# Interface variants of an antibody Fv against a streptococcal XRE family transcriptional regulator

The binder covered a mostly helical, arginine-rich surface of an XRE family transcriptional regulator from Streptococcus, together with adjoining loops.

Target sequence: MTQSHLKELRRAQKLTQEELASRTGISVRTIARYEKDASMLRRAKYDTLKEIAEQLSVTVNDIFT

Starting Fv: VH: QVQLVQSGAEVKKPGASVKVSCKASGYTFTDYPMNWVRQAPGQGLEWMGEIDPLSGSTYYDEKFQGRVTMTRDTSISTAYMELSRLRSDDTAVYYCARDGGPRDTSFAYWGQGTTVTVSS VL: DIQMTQSPSFLSASVGDRVTITCRASQSISSHLAWYQQKPEKAPKRLIYKASTLDSGVPSRFSGSGSGTEFTLTISSLQPEDFATYYCQQYWSTSSTFGQGTKLEIK

A model of the two together, with the target as the first chain:
Amino acid sequence: MTQSHLKELRRAQKLTQEELASRTGISVRTIARYEKDASMLRRAKYDTLKEIAEQLSVTVNDIFT
Amino acid sequence: QVQLVQSGAEVKKPGASVKVSCKASGYTFTDYPMNWVRQAPGQGLEWMGEIDPLSGSTYYDEKFQGRVTMTRDTSISTAYMELSRLRSDDTAVYYCARDGGPRDTSFAYWGQGTTVTVSS
Amino acid sequence: DIQMTQSPSFLSASVGDRVTITCRASQSISSHLAWYQQKPEKAPKRLIYKASTLDSGVPSRFSGSGSGTEFTLTISSLQPEDFATYYCQQYWSTSSTFGQGTKLEIK
Repeated sequence: MTQSHLKELRRAQKLTQEELASRTGISVRTIARYEKDASMLRRAKYDTLKEIAEQLSVTVNDIFT
Repeated sequence: QVQLVQSGAEVKKPGASVKVSCKASGYTFTDYPMNWVRQAPGQGLEWMGEIDPLSGSTYYDEKFQGRVTMTRDTSISTAYMELSRLRSDDTAVYYCARDGGPRDTSFAYWGQGTTVTVSS
Repeated sequence: DIQMTQSPSFLSASVGDRVTITCRASQSISSHLAWYQQKPEKAPKRLIYKASTLDSGVPSRFSGSGSGTEFTLTISSLQPEDFATYYCQQYWSTSSTFGQGTKLEIK
């Protein structure tokens, strides 16, 4: 199972999954899916990825490197 | 307009398997997870699991691990749920349901339901 | 699993009454709660999501409130077509769960 880089970036900002969910308007369920399955994250709509990146103070590209 | 159309009613004996289909239209099938929910006669709603139609990745509720398999055929925009080793308490209406997206994973759209009767 | 407990399980009321149904989560689900109406022999229909956002086409007499662990669905003036069973759903965790349901009978 491929892990996403999202978990590392979130933890670097000292955010829980709940806090990131609250800031982005994305459910904890979806955040957990993305952290567990990088292929789901890679296919998220750009607006979703942009909101996540903004709340983590990174670029969308940073999420996938 | 989003539509989810399910296969017809099934009657099965204990120990058999059933496979229910859910054909989606009115949206890009691979953009949203498809969920399966069942409802026994006179009872409430029970979430069974979900599938990401693009990758085929699945998450099952613990109660159904080892008995449920969710698949899809993207060429015909159809999701499938198969439940094996059927018991009489698997008698229920089985629904497919699509969530509203990453910010709202509640079930905005539902299929009409498929009645599965398991009797000896 | 997050347990969802609805109250009451059964409710009998008259046309025009204000009706309140509550839903309690065994742990915080923030505002990730939906309400569904189900009529006999029909699929559930979503009424409210994100605890308080009214779904498209749902009459304004329906409203939802709450966050955390305590949530309410209110029907401000009950109509004959509101006879149904109502379910809450948490969609906070990966394994979504529903309340046991509230059957609303119209006098």

The prefixes H: and L: mark binder heavy- and light-chain residues, numbered sequentially along each chain. Unprefixed residues belong to the target. Every structure and outcome below reflects a computed view of the interface rather than a laboratory measurement.

In the starting model, H:Glu50 formed salt bridges with Arg29 and Arg33, H:Asp99 with Arg33, and H:Asp52 with Arg43. Each candidate was made from, and compared with, the best design so far, called the incumbent.

(1) The first candidate had tryptophan in place of H:Phe107, a CDR-H3 residue that grazed Arg29. Predicted binding was essentially unchanged, and the incumbent stayed. The larger ring made equally marginal contact, so its extra surface apparently went unused.

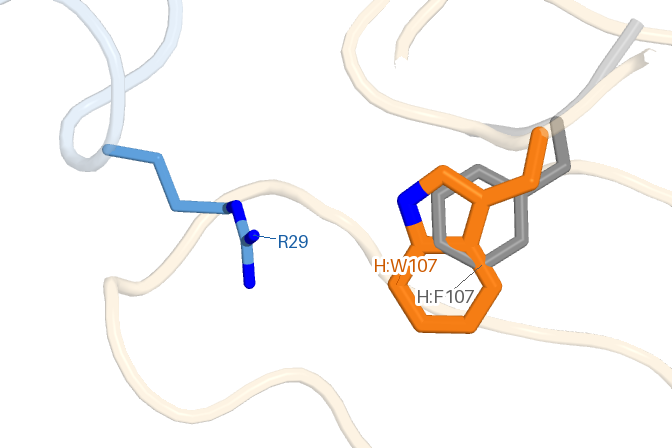
Tryptophan (orange) in place of H:Phe107 (gray), with target Arg29 (blue). Here and below, any dashes link polar atoms that lie close in one sampled model; only those that persist from model to model count as bonds in the text.

(2) Glutamate was put in place of H:Leu54, which lay against Arg43 from CDR-H2. The mutation was predicted to boost binding greatly and was carried forward. Glutamate also rested on Arg43, while H:Trp47 and H:Thr105 gained contacts with Arg29. An acid plausibly suited this basic neighborhood better than leucine, although it formed no salt bridge.

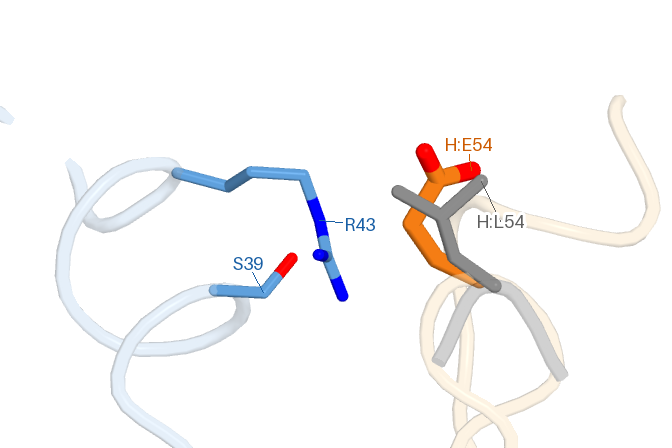
Glutamate in place of H:Leu54 near Ser39 and Arg43, with the earlier binder superposed on the new pose.

(3) In CDR-L1, phenylalanine stood in place of L:His32, which touched Ser27. The modelled interface improved, and this candidate became the incumbent. The contact with Ser27 persisted, suggesting that a larger, less polar ring fitted the same spot better.

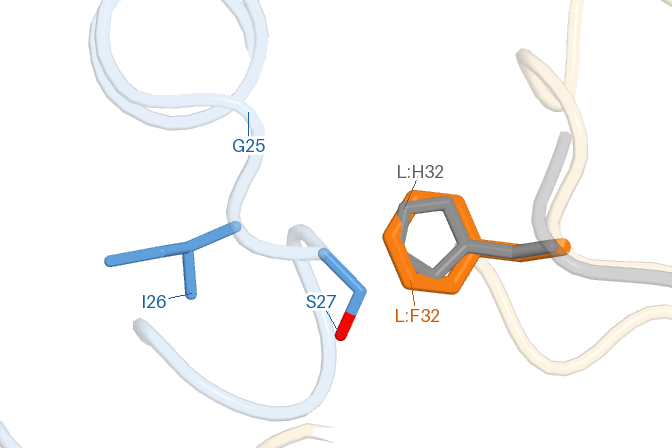
Phenylalanine in place of L:His32, beside Gly25, Ile26 and Ser27.

(4) Aspartate was tried in place of H:Thr105, a CDR-H3 residue that hydrogen-bonded to Arg29 and lay against both Arg29 and Arg33. The calculation disfavored it, and threonine stayed. Aspartate gained a salt bridge with Arg33 and a hydrogen bond to Thr30, but the bond to Arg29 was lost, as was one from the H:Pro102 backbone to Thr30. The added charge pair apparently did not repay those losses.

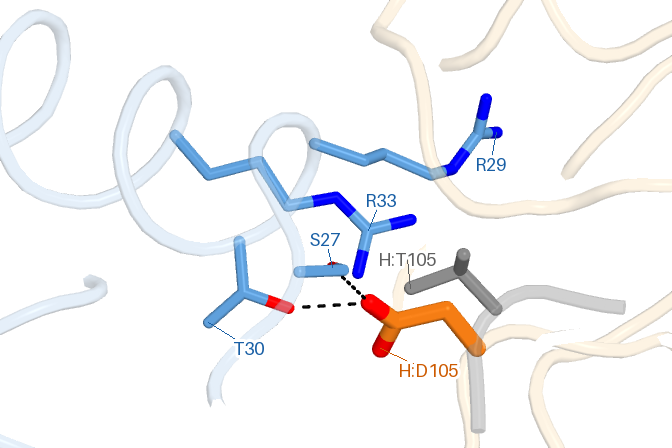
Aspartate in place of H:Thr105, with Arg29, Thr30 and Arg33.

(5) This candidate carried glutamine in place of H:Pro33, which met Arg33 from CDR-H1. It was expected to reduce affinity sharply and was set aside. Glutamine contacted Met40 instead, and H:Thr105 lost its packing against Arg29. A long polar side chain was probably a poor substitute for a compact nonpolar surface beside Arg33.

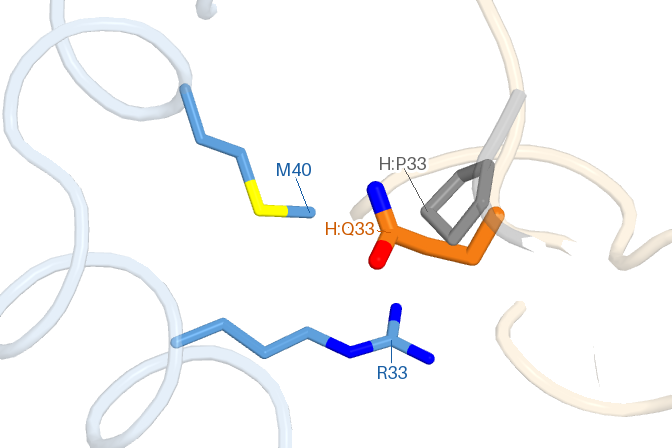
Glutamine in place of H:Pro33, with Arg33 and Met40.

(6) CDR-L3 received lysine in place of L:Trp92 and aspartate in place of L:Ser93. The tryptophan had covered Ala21, Ser27 and Val28 and shared backbone hydrogen bonds with Val28 and Arg29, two residues the serine only brushed. The pair was predicted to impair binding severely and was dropped. Lysine formed a salt bridge with Glu18 and the aspartate backbone bonded to Arg29, but position 92 lost Ala21, Ser27 and its backbone bond to Val28. Removal of the broad ring was a likely cause, though neither mutation was tested alone.

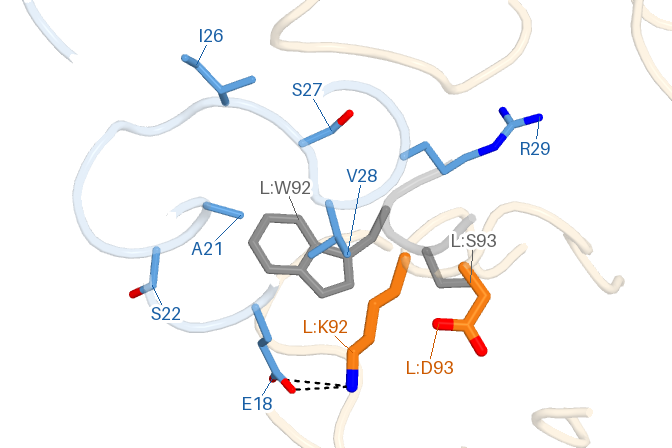
Lysine and aspartate in place of L:Trp92 and L:Ser93, with Glu18, Ala21, Val28 and Arg29.

(7) Histidine in place of H:Ser57, which touched Asp37 from CDR-H2, accompanied leucine in place of L:Trp92, which spanned Ala21, Ser27 and Val28. The modelled interface deteriorated markedly, and neither was kept. Histidine hydrogen-bonded to Asp37, while leucine reached Glu18 and Val28 but lacked the tryptophan's backbone bonds. Hydrophobicity alone may not have sufficed at position 92, although histidine could also have contributed.

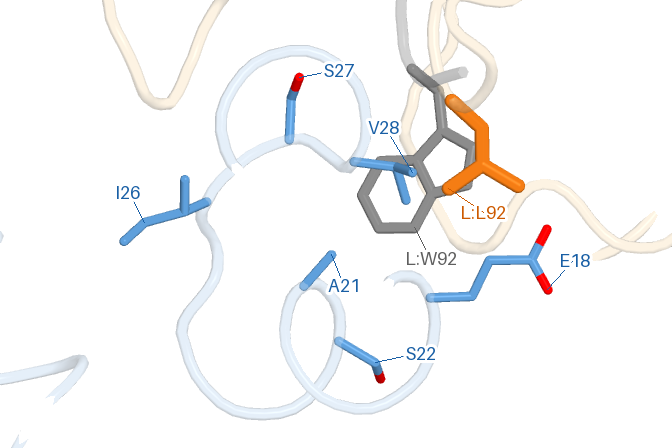
Leucine in place of L:Trp92, with Glu18, Ala21, Ser27 and Val28.

(8) Valine was introduced in place of both H:Pro33, which rested on Arg33, and L:Ser96 of CDR-L3, which scarcely reached Arg29. The calculation strongly favored this candidate, making it the incumbent. H:Val33 preserved the Arg33 contact, L:Val96 packed against Arg29, and H:Asp99 gained a salt bridge with Arg29. Small nonpolar groups may have held the arginines near their acidic partners, but the contribution of each valine was unresolved.

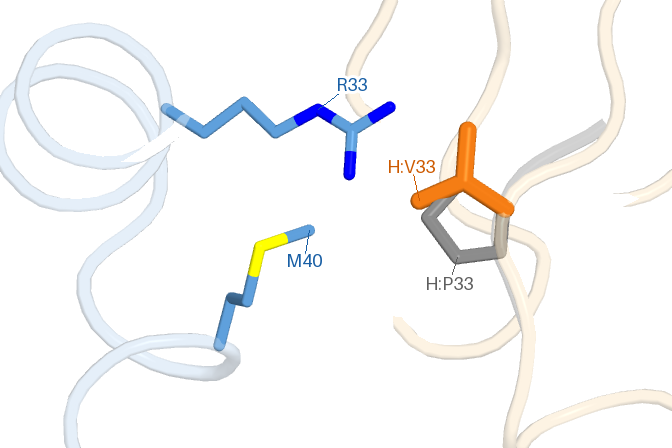
Valine in place of H:Pro33, with Arg33 and Met40.

(9) Lysine in place of L:Tyr91, which lightly touched Ser27 and Arg29, was combined with serine in place of L:Trp92, the cover over Ala21, Ser27 and Val28. The combination was predicted to diminish binding greatly and was discarded. The binder could not be placed reliably on the target, so no contacts were available to explain the result.

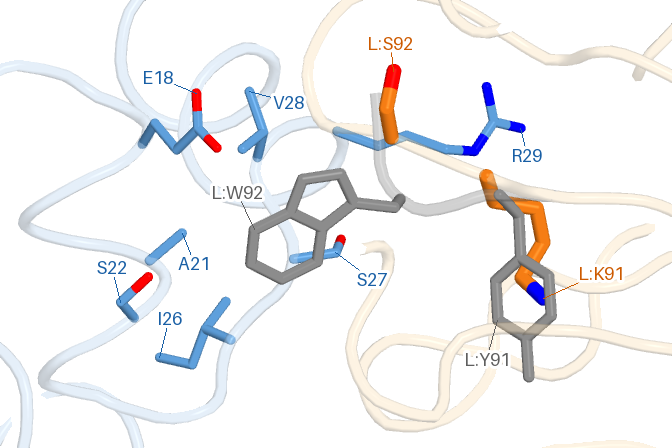
Lysine and serine in place of L:Tyr91 and L:Trp92, superposed on the incumbent's pose near Ala21, Ser27, Val28 and Arg29.

(10) Glutamine in place of L:Phe32 and phenylalanine in place of L:Trp92 altered two rings that lay against Ser27. These mutations were expected to reduce affinity substantially, and the incumbent stood. Glutamine hardly reached Ser27, while phenylalanine met Glu18 and Val28 without the tryptophan's backbone bonds. Thinner packing around Ser27 may have mattered, through either or both changes.

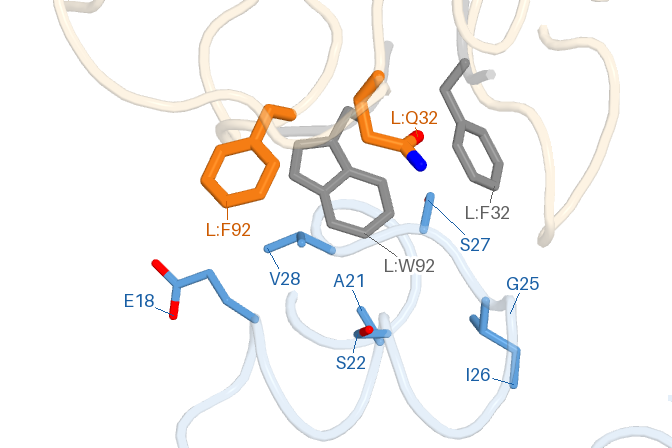
Glutamine and phenylalanine in place of L:Phe32 and L:Trp92, with Glu18, Ala21, Ser27 and Val28.

(11) Tyrosine was tested in place of L:Phe32, the CDR-L1 contact to Ser27. The calculation showed no clear preference, so phenylalanine remained. Tyrosine kept the packing and added a hydrogen bond to the Gly25 backbone, which perhaps only offset the cost of taking its hydroxyl out of water.

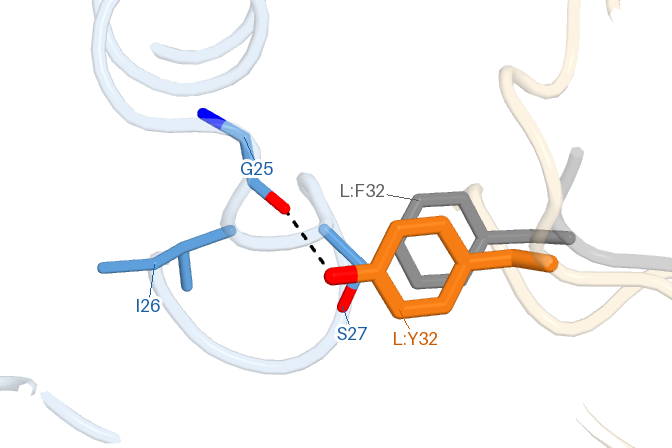
Tyrosine in place of L:Phe32, beside Gly25, Ile26 and Ser27.

(12) Aspartate in place of H:Thr105, which contacted Arg29 and Arg33, was paired with tyrosine in place of L:Phe32, on Ser27. This candidate was predicted to impair binding and was not retained. Tyrosine bonded to the backbone of Gly25 and Ser27. Aspartate again engaged Thr30 and Arg33, but bonded to Arg29 through its backbone and packed against neither arginine. Given candidates 4 and 11, aspartate was the likelier liability.

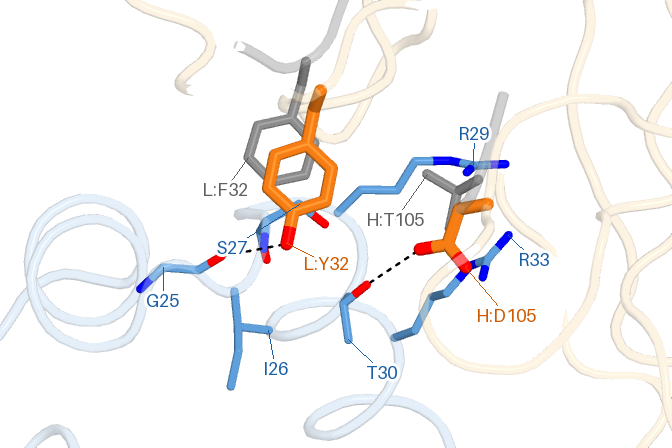
Aspartate and tyrosine in place of H:Thr105 and L:Phe32, with Gly25, Ser27, Arg29, Thr30 and Arg33.

(13) In CDR-H2, glycine was put in place of H:Ser55, which hydrogen-bonded to Asp37. The modelled interface deteriorated, and serine was kept. Glycine made only a glancing contact with Met1. The missing hydrogen bond, perhaps together with a looser loop, probably accounted for the decline.

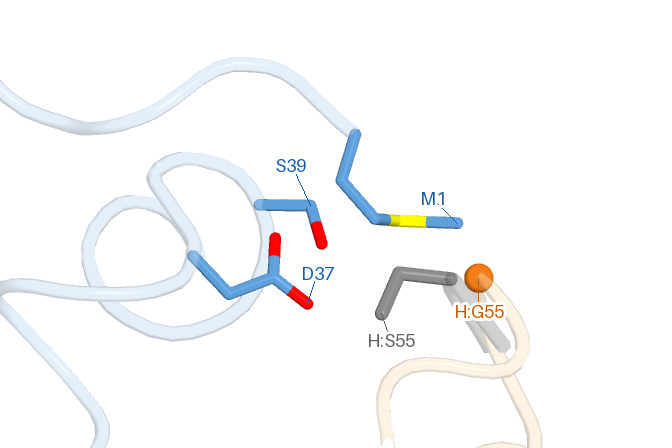
Glycine in place of H:Ser55, with Met1, Asp37 and Ser39.

(14) Lysine stood in place of H:Arg103, a CDR-H3 residue hydrogen-bonded to Thr48. Expected affinity stayed about level, leaving the incumbent unchanged. Lysine merely skimmed Thr48, suggesting that this bond contributed little.

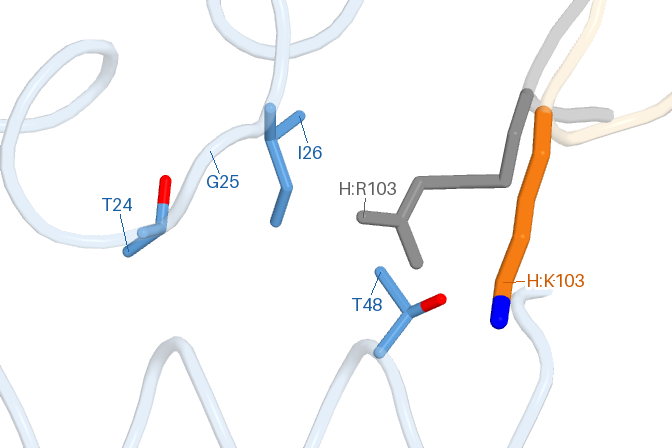
Lysine in place of H:Arg103, with Thr24, Gly25, Ile26 and Thr48.

(15) Valine was tried in place of L:Gln27, a CDR-L1 residue in faint contact with Glu18. The mutation was neutral in the calculation and was not adopted. Valine had no persistent target contact, consistent with a peripheral position.

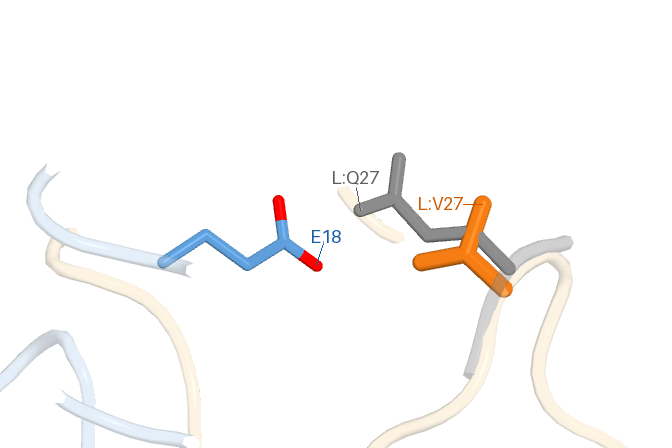
Valine in place of L:Gln27, with Glu18.

(16) Aspartate in place of H:Ser57, which lay against Asp37, came with serine in place of H:Thr105, which contacted Arg29 and Arg33. Predicted binding was much the same, and the incumbent was retained. Aspartate formed a salt bridge with Lys36 but sat close to the like-charged Asp37, effects that may have cancelled. Serine lost the Arg33 packing yet kept the hydrogen bond to Arg29, suggesting that the hydroxyl was the useful feature, although the two mutations were not separated.

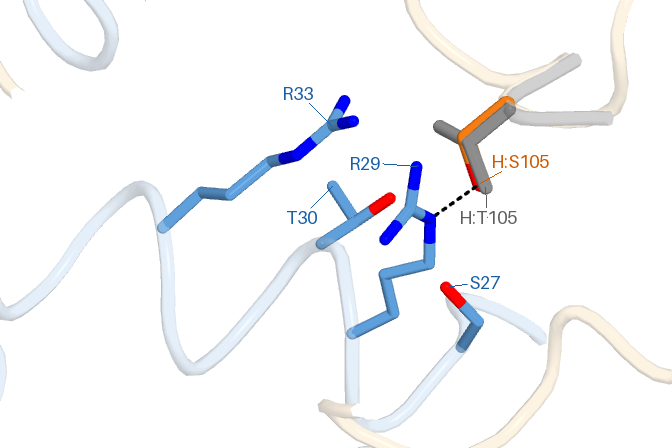
Serine in place of H:Thr105, with Arg29, Thr30 and Arg33.

The best design overall was candidate 8, which differed from the start by H:Val33, H:Glu54, L:Phe32 and L:Val96. Its interface was modelled with confidence, and it was predicted to bind far better than the starting Fv.

Final Fv: VH: QVQLVQSGAEVKKPGASVKVSCKASGYTFTDYVMNWVRQAPGQGLEWMGEIDPESGSTYYDEKFQGRVTMTRDTSISTAYMELSRLRSDDTAVYYCARDGGPRDTSFAYWGQGTTVTVSS VL: DIQMTQSPSFLSASVGDRVTITCRASQSISSFLAWYQQKPEKAPKRLIYKASTLDSGVPSRFSGSGSGTEFTLTISSLQPEDFATYYCQQYWSTSVTFGQGTKLEIK

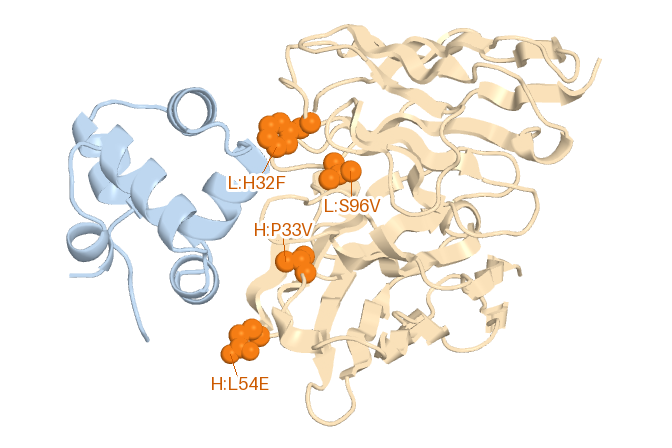
The final complex, with the target pale blue, the binder pale orange and side chains differing from the start as orange spheres.

Overall, the predictions favored a binder that surrounded Arg29 and Arg33 with acids at H:50 and H:99, hydrogen bonds from H:Asn35 and a small hydroxyl residue at H:105, and compact nonpolar side chains at H:33 and L:96. In CDR-H2, they favored acids at H:52 and H:54 near Arg43, and serine at H:55 for Asp37. On the light chain, they preferred phenylalanine or tyrosine at L:32 against Ser27, and tryptophan at L:92 across Ala21, Ser27 and Val28. Every candidate lacking that tryptophan fared far worse, though each carried a second mutation. The predictions also argued against glutamine at H:33, glycine at H:55 and aspartate at H:105, and they did not reward new salt bridges that came at the expense of existing packing and hydrogen bonds.